Mutating a nanobody against a Nocardiopsis inositol monophosphatase family protein

Our target was an inositol monophosphatase family protein from Nocardiopsis: PPRPAPPGRGVLTDNTPGPEGIARRVGDRFGYGGYLESGSISLKLCLVAEGSAHLFVKDVPVRDWDVAAPALVLEEVGGLVTRLDGSPFDYRGPYEHTGLVGAADPAACRAVSDWLGC

The starting binder was this nanobody, numbered sequentially rather than by an antibody scheme: QVQLVESGGGLVQAGDSLTLSCAASGRTFSVPIMGWFRQHPGKEREFVASILWGNGRTYYADSVKGRFTISRDDVKNMVYLQMNSLKPEDTAVYYCAAARVWSIDRPDLPLDYWGQGTQVTVSS

Modelled complex:
Amino acid sequence: PPRPAPPGRGVLTDNTPGPEGIARRVGDRFGYGGYLESGSISLKLCLVAEGSAHLFVKDVPVRDWDVAAPALVLEEVGGLVTRLDGSPFDYRGPYEHTGLVGAADPAACRAVSDWLGC
Amino acid sequence: QVQLVESGGGLVQAGDSLTLSCAASGRTFSVPIMGWFRQHPGKEREFVASILWGNGRTYYADSVKGRFTISRDDVKNMVYLQMNSLKPEDTAVYYCAAARVWSIDRPDLPLDYWGQGTQVTVSS
């Protein structure tokens, strides 16, 4: 089942000491006031899957091997991982993609990708 | 905006157990991390334990690992520190703390919101 962030209580995760770039813009727009720093893409997606964070968004290249397994875990618990434009990940072709959006609530994932205009 | 109130401190004998409680309130209760720090007489505050608000991952200082357990109650917005096998060296003021921005890689860094502290004294 989807796990939406409580209003005003959303938690973002990214790899900088505080929210910067796309994470800051998304956090400001959608009210994600909490933030967890972690250096690992797979751990950040797992933090979303386990409910410690609600959203992970990245606009830099990401690799299939960092995304595939934790994305499946997130989706098994009712979340969603997409490319920045909202399209699904495809692990059959290029193994590098330009960013991702991962969320505990598919509606939040789509809202973020729609807002980003990709 | 986040208010933290500790309770449960007191005087105990070495080897005893004690449970500290921290009540959290505030309209912007969006804090991914809460925890406990302690301050020994004449020293700087040091990290004791922390817990992620979501799924409850926990982190402990080496000096308390195996003896102390941090836990939470999401419904009551409470964080607890169960302290077992207490030693005189555990004597300190214990502070509940929280932050809106936190790093998993550096769990011992100071947090943003602090309670007033509760004294724990362990006599030999």

Every structure and effect here came from comparing computed predictions, and none was measured.

We began in the binder's CDR3 with S103->V, for which predicted affinity fell far below that of the starting design. The serine had rested against target E37 and hydrogen-bonded to it. Valine has no hydroxyl to offer a carboxylate, and that, or its branched shape, may explain why the variant could not be placed reliably.

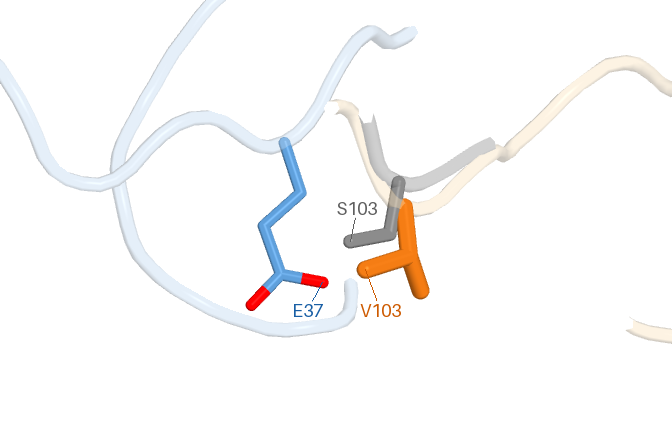
S103->V beside target E37, laid onto the earlier pose, with the old side chain gray, the new one orange and the target blue. Only one of the repeated predictions is pictured each time, with dashes for its possible hydrogen bonds; the text counts only contacts that most of the models share.

Adding N55->G to CDR2 was predicted to make binding tighter. The asparagine had leaned on target E50. Glycine made no lasting contact, but nearby binder R57 now reached target L47, so removing the side chain may have let the loop settle more comfortably. This became the best design so far.

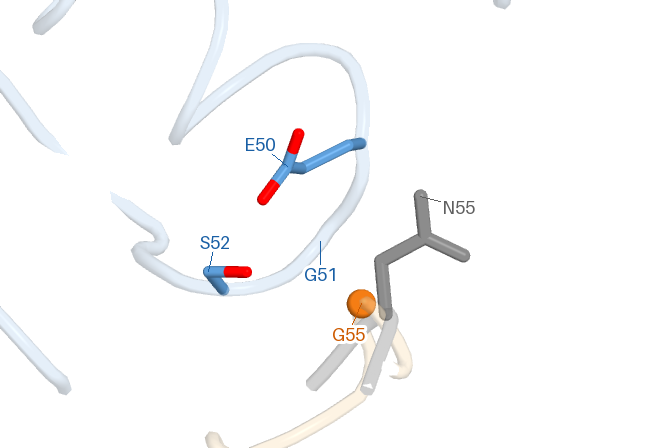
N55->G with target E50, G51 and S52.

The variant with T28->D and G55->A, modelled with the target, seemed about equal to the best design so far. In CDR1, position 28 lost its faint touch on target G8 and R9. The alanine met target E50 and hydrogen-bonded through its backbone to S52, while binder L52 and R57 lost contact with target S52 and L47, respectively. Gains and losses may have cancelled, and neither mutation was kept.

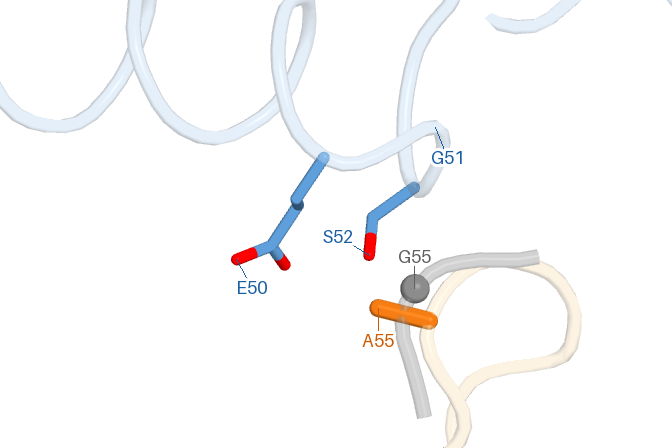
G55->A with target E50, G51 and S52.

For W53->D with G54->S, predicted affinity declined. The CDR2 tryptophan had lain against target P6 and H54, hydrogen-bonding to the latter, whereas aspartate only grazed target R9. The serine added hydrogen bonds to target G51 and S52, but binder R100 lost one to target G33. Losing the broad aromatic ring was a plausible cause, although the two mutations were not separated.

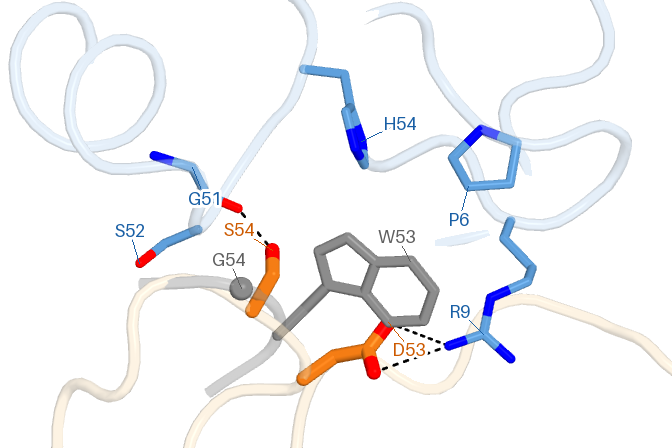
W53->D and G54->S with target P6, R9, G51, S52 and H54.

Putting P32->Q into CDR1 was expected to make binding far weaker. Proline had sat against target L36, and with glutamine no dependable complex emerged. A longer, polar side chain probably suited that nonpolar spot poorly, and the loop also gave up proline's rigidity.

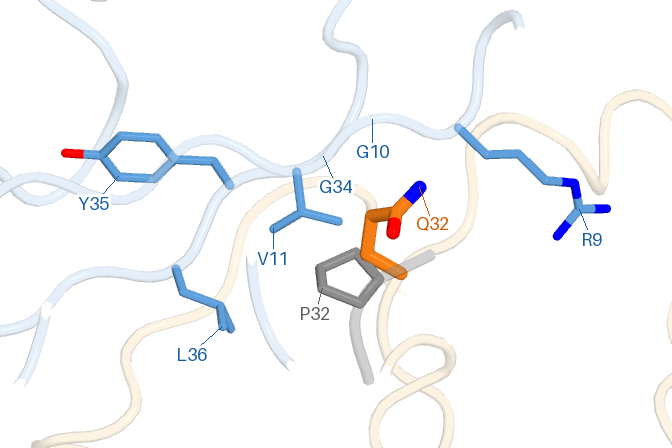
P32->Q with target V11, G34, Y35 and L36.

The variant combining W102->L and R106->L looked, in the model, like a much weaker binder. The tryptophan had covered target L36 while its backbone paired with Y35 and E37 along a target strand, and the arginine had formed a salt bridge with E37. With both replaced, the binding position became uncertain, and the blame could not be divided.

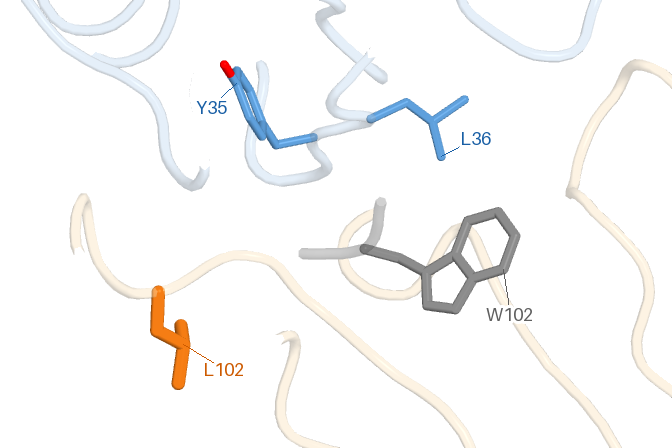
W102->L, laid onto the earlier pose, with target Y35 and L36.

With R106->T alone, predicted affinity dropped steeply. Threonine is short and neutral, so it could not replace the salt bridge to target E37, and no reliable pose was found. This suggested that the charge pair helped hold CDR3 in place.

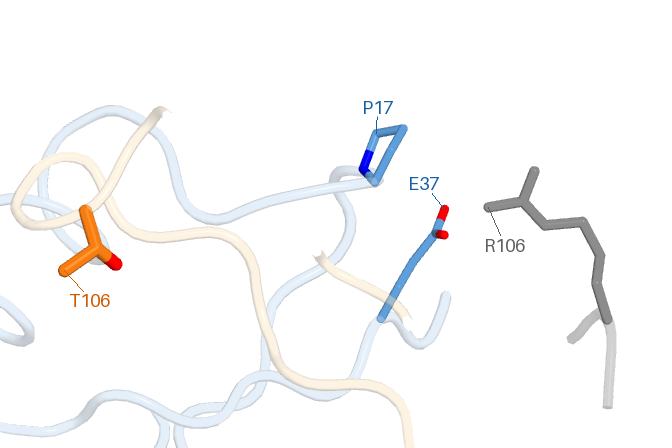
R106->T, laid onto the earlier pose, with target P17 and E37.

Introducing G55->P was predicted to weaken binding. Proline touched target E50 and G51, where glycine had made no lasting contact, but binder R100 lost its hydrogen bond to the backbone of target G33. The ring may have restricted a loop that benefited from glycine's freedom.

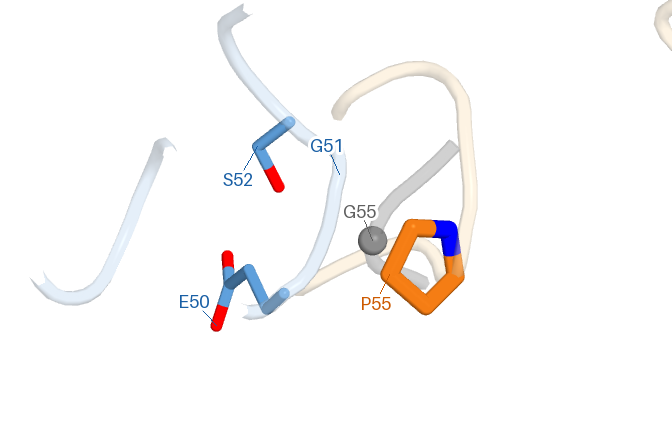
G55->P with target E50, G51 and S52.

The G55->T and R106->N variant, modelled in the complex, appeared to bind more weakly. Threonine met target E50 and G51 and hydrogen-bonded to S52, which binder L52 no longer touched. Binder S30 also traded target R9 for G33. The asparagine made no stable contact, so the E37 salt bridge was gone, a likely cost even though a pose survived this time.

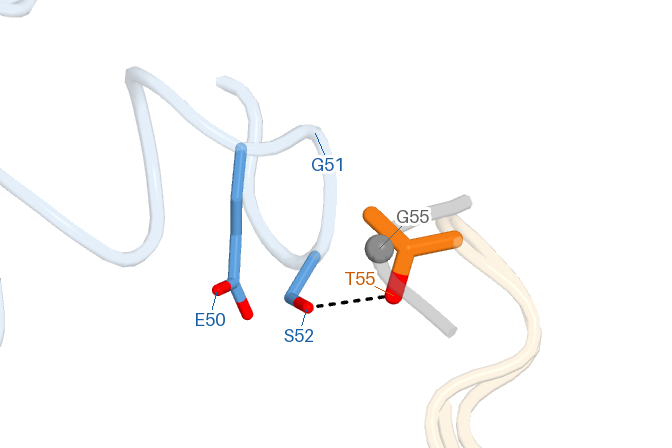
G55->T with target E50, G51 and S52.

For S103->T with D105->P, the computed affinity showed a large decline. Binder S103 had hydrogen-bonded to target E37, while binder D105 had held a negative charge close to that same glutamate. The variant kept a hydroxyl and removed the like charge, yet had no trustworthy placement. Threonine's extra methyl or proline's constrained backbone could have disturbed the loop.

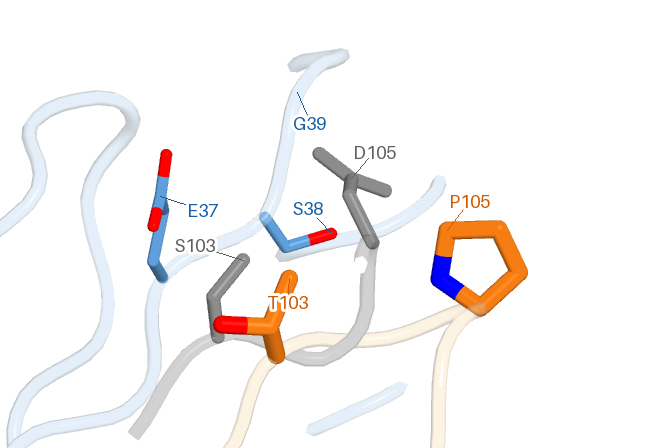
S103->T and D105->P with target E37, S38 and G39.

Adding L52->Y and G54->Q was expected to weaken binding greatly. The leucine had fitted against target L36 and S52, and the glycine had just brushed G51. Both replacements were larger, so crowding may explain why the binder found no convincing position.

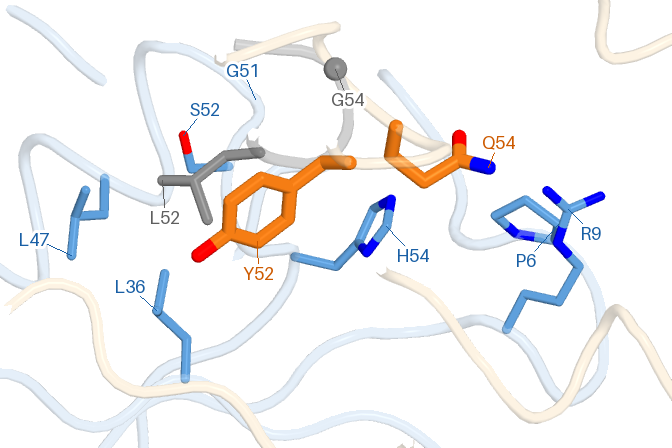
L52->Y and G54->Q with target L36, L47, G51 and S52.

Modelled with its target, the R27->D and R100->L variant seemed to bind about as well as the best design so far. In CDR1, position 27 lost its glancing contact with target R9. In CDR3, leucine gave up the arginine's contact and hydrogen bond with target G33 but kept the backbone pairing with Y35. That pairing may have mattered more than the side chain at position 100. Neither mutation was carried forward.

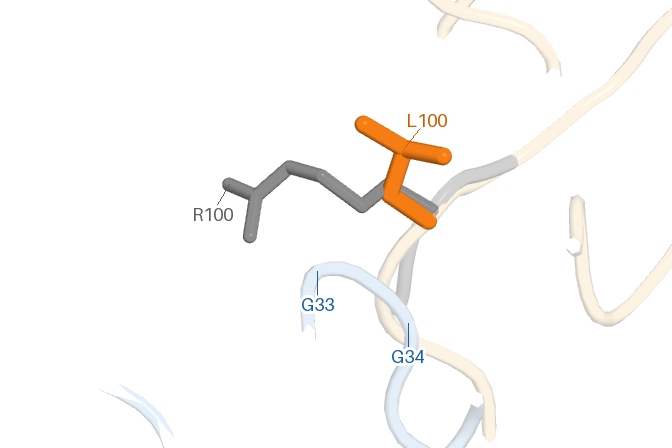
R100->L with target G33 and G34.

For G54->H with S103->Y, predicted affinity fell. The binder also sat differently. Position 54 moved from target G51 to P17, and position 103 left target E37 for R9, V11, G33 and G34. The larger rings may not have fitted the original arrangement, and the N55->G design remained the best so far.

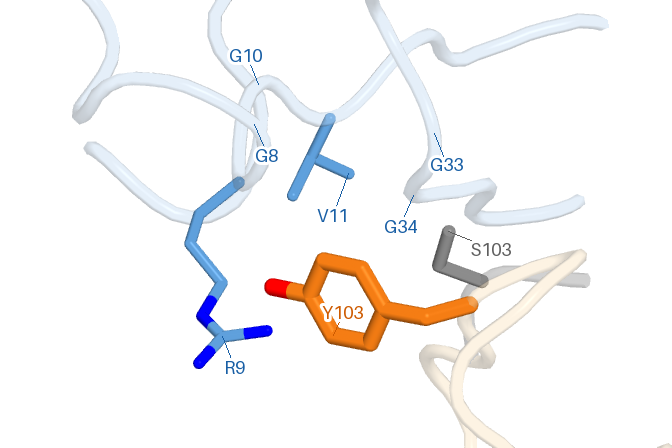
S103->Y, with the old binder laid onto the new pose, near target R9, V11, G33 and G34.

Adding V31->T and I104->L was predicted to tighten binding. Position 31 did not consistently touch the target before or after. The leucine preserved isoleucine's backbone pairing with target E37 and its contact with L47, but no longer touched S38. Elsewhere, the backbone of binder framework residue D74 gained a hydrogen bond to target R9, and binder P32 left target L36. These shifts did not clearly explain the gain. Both mutations were carried forward.

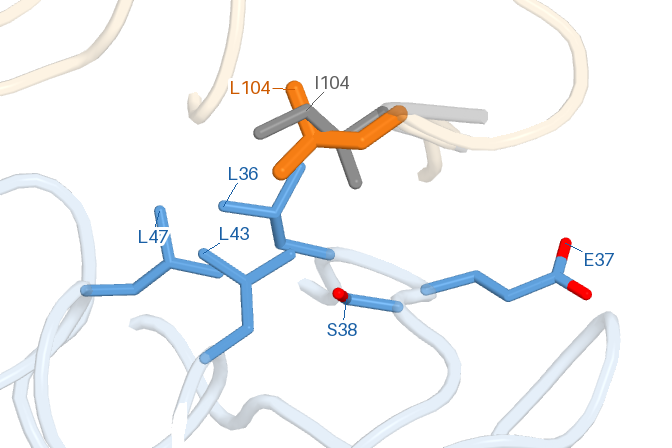
I104->L with target L36, E37, S38, L43 and L47.

The variant that added G54->D and G56->R to that design looked, in the model, like a much weaker binder. The two glycines had only skimmed target G51 and S52, and without them the complex could not be modelled with confidence. Charged side chains may have crowded this turn or disfavored its backbone shape.

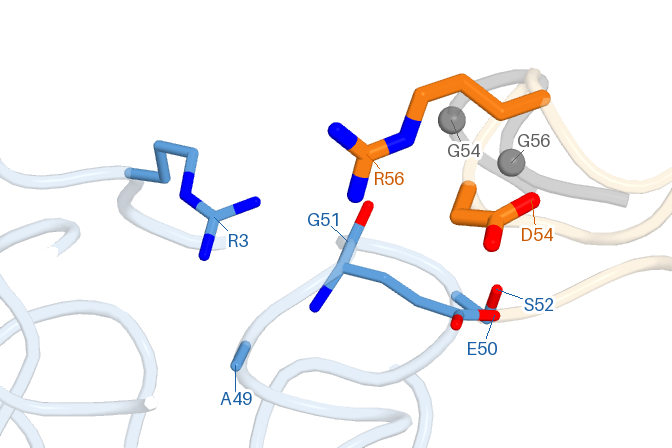
G54->D and G56->R, laid onto the earlier pose, with target E50, G51 and S52.

With W102->Y and D105->E, predicted affinity improved. Tyrosine kept the backbone pairing with target Y35 and E37 and still covered L36, which binder L104 now touched too. Glutamate retained the contact with target S38 and the hydrogen bond to the G39 backbone, and it lay against E37 without the earlier close approach of like charges. Its extra carbon may have eased that repulsion, though neither mutation was tested alone. Binder S30 lost hydrogen bonds to target R9 and G10, as did binder N77 to R9, but this variant became the best design so far.

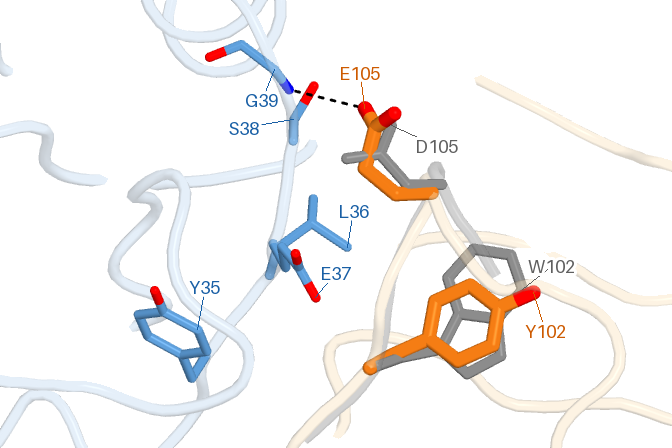
W102->Y and D105->E with target Y35, L36, E37, S38 and G39.

Putting S30->D into CDR1 was expected to loosen binding. Serine had hydrogen-bonded to the backbone of target G8 and G34 and touched R9 and G33. Aspartate kept the G33 contact and bonded to G10 instead. Surrounding contacts were reshuffled, with binder T28 leaving target R9 and binder W53 leaving target P6. A small, neutral hydroxyl probably suited this glycine-rich surface better.

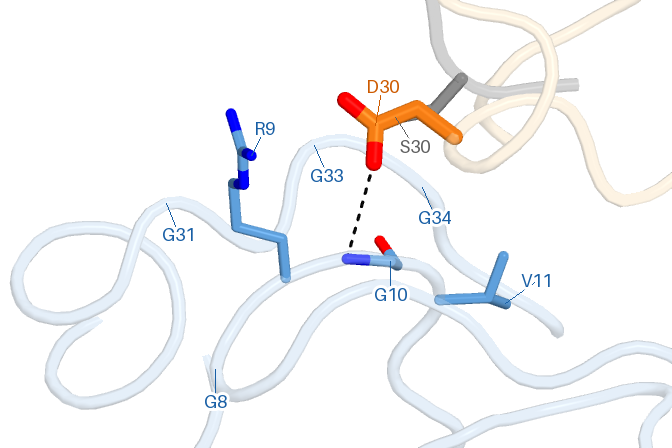
S30->D with target G8, R9, G10, G33 and G34.

The F29->D and V101->I variant, modelled in the complex, appeared to be a weaker binder. Phenylalanine had scarcely reached target R9, whereas aspartate formed a salt bridge with it, and isoleucine rested on target Y35 as valine had. However, binder T28 and S30 both lost contact with R9, and S30 lost its hydrogen bond to target G34. The new charge pair may have come at its neighbors' expense, and neither mutation was kept.

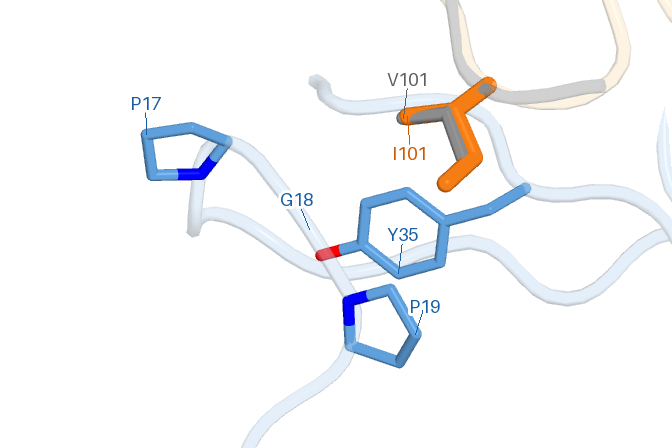
V101->I with target P17, G18, P19 and Y35.

The best design overall carried V31->T, N55->G, W102->Y, I104->L and D105->E. Its interface was modelled with confidence, and it was predicted to bind far better than the starting nanobody. Here is its sequence: QVQLVESGGGLVQAGDSLTLSCAASGRTFSTPIMGWFRQHPGKEREFVASILWGGGRTYYADSVKGRFTISRDDVKNMVYLQMNSLKPEDTAVYYCAAARVYSLERPDLPLDYWGQGTQVTVSS

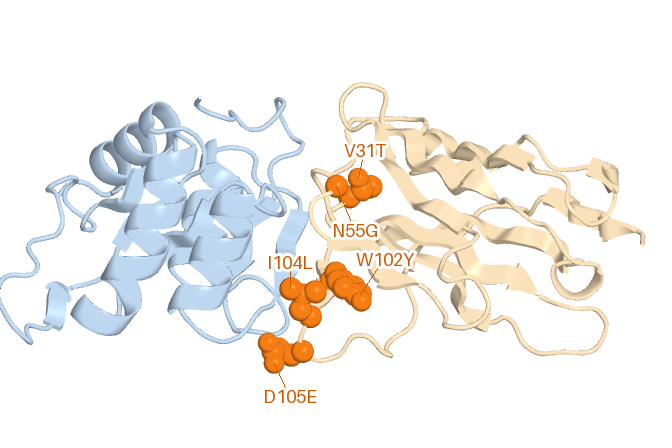
The final complex, with the target pale blue, the binder pale orange and the side chains that differ from the start as orange spheres.

So what did this target want from a binder? The predictions favored a CDR3 running along the target's Y35 to E37 strand, with backbone hydrogen bonds from binder positions 100, 102 and 104. The best design covered target Y35, L36 and L47 with valine at 101, tyrosine at 102 and leucine at 104. Around target E37, it used serine at 103, arginine at 106 and glutamate at 105. Every variant that replaced that serine or arginine fared worse.

In the binder's other loops, the predictions favored a small hydroxyl at 30, proline at 32, and leucine and tryptophan at 52 and 53 to supply nonpolar surface. Glycines at 54 to 56 led into R57, which paired with target E50. The predictions argued against bulk in that turn, a negative charge at 30 and larger side chains at 103, although much of this evidence came from paired mutations. They also warned against valuing a new contact, even a salt bridge, without asking which existing contacts were lost alongside it.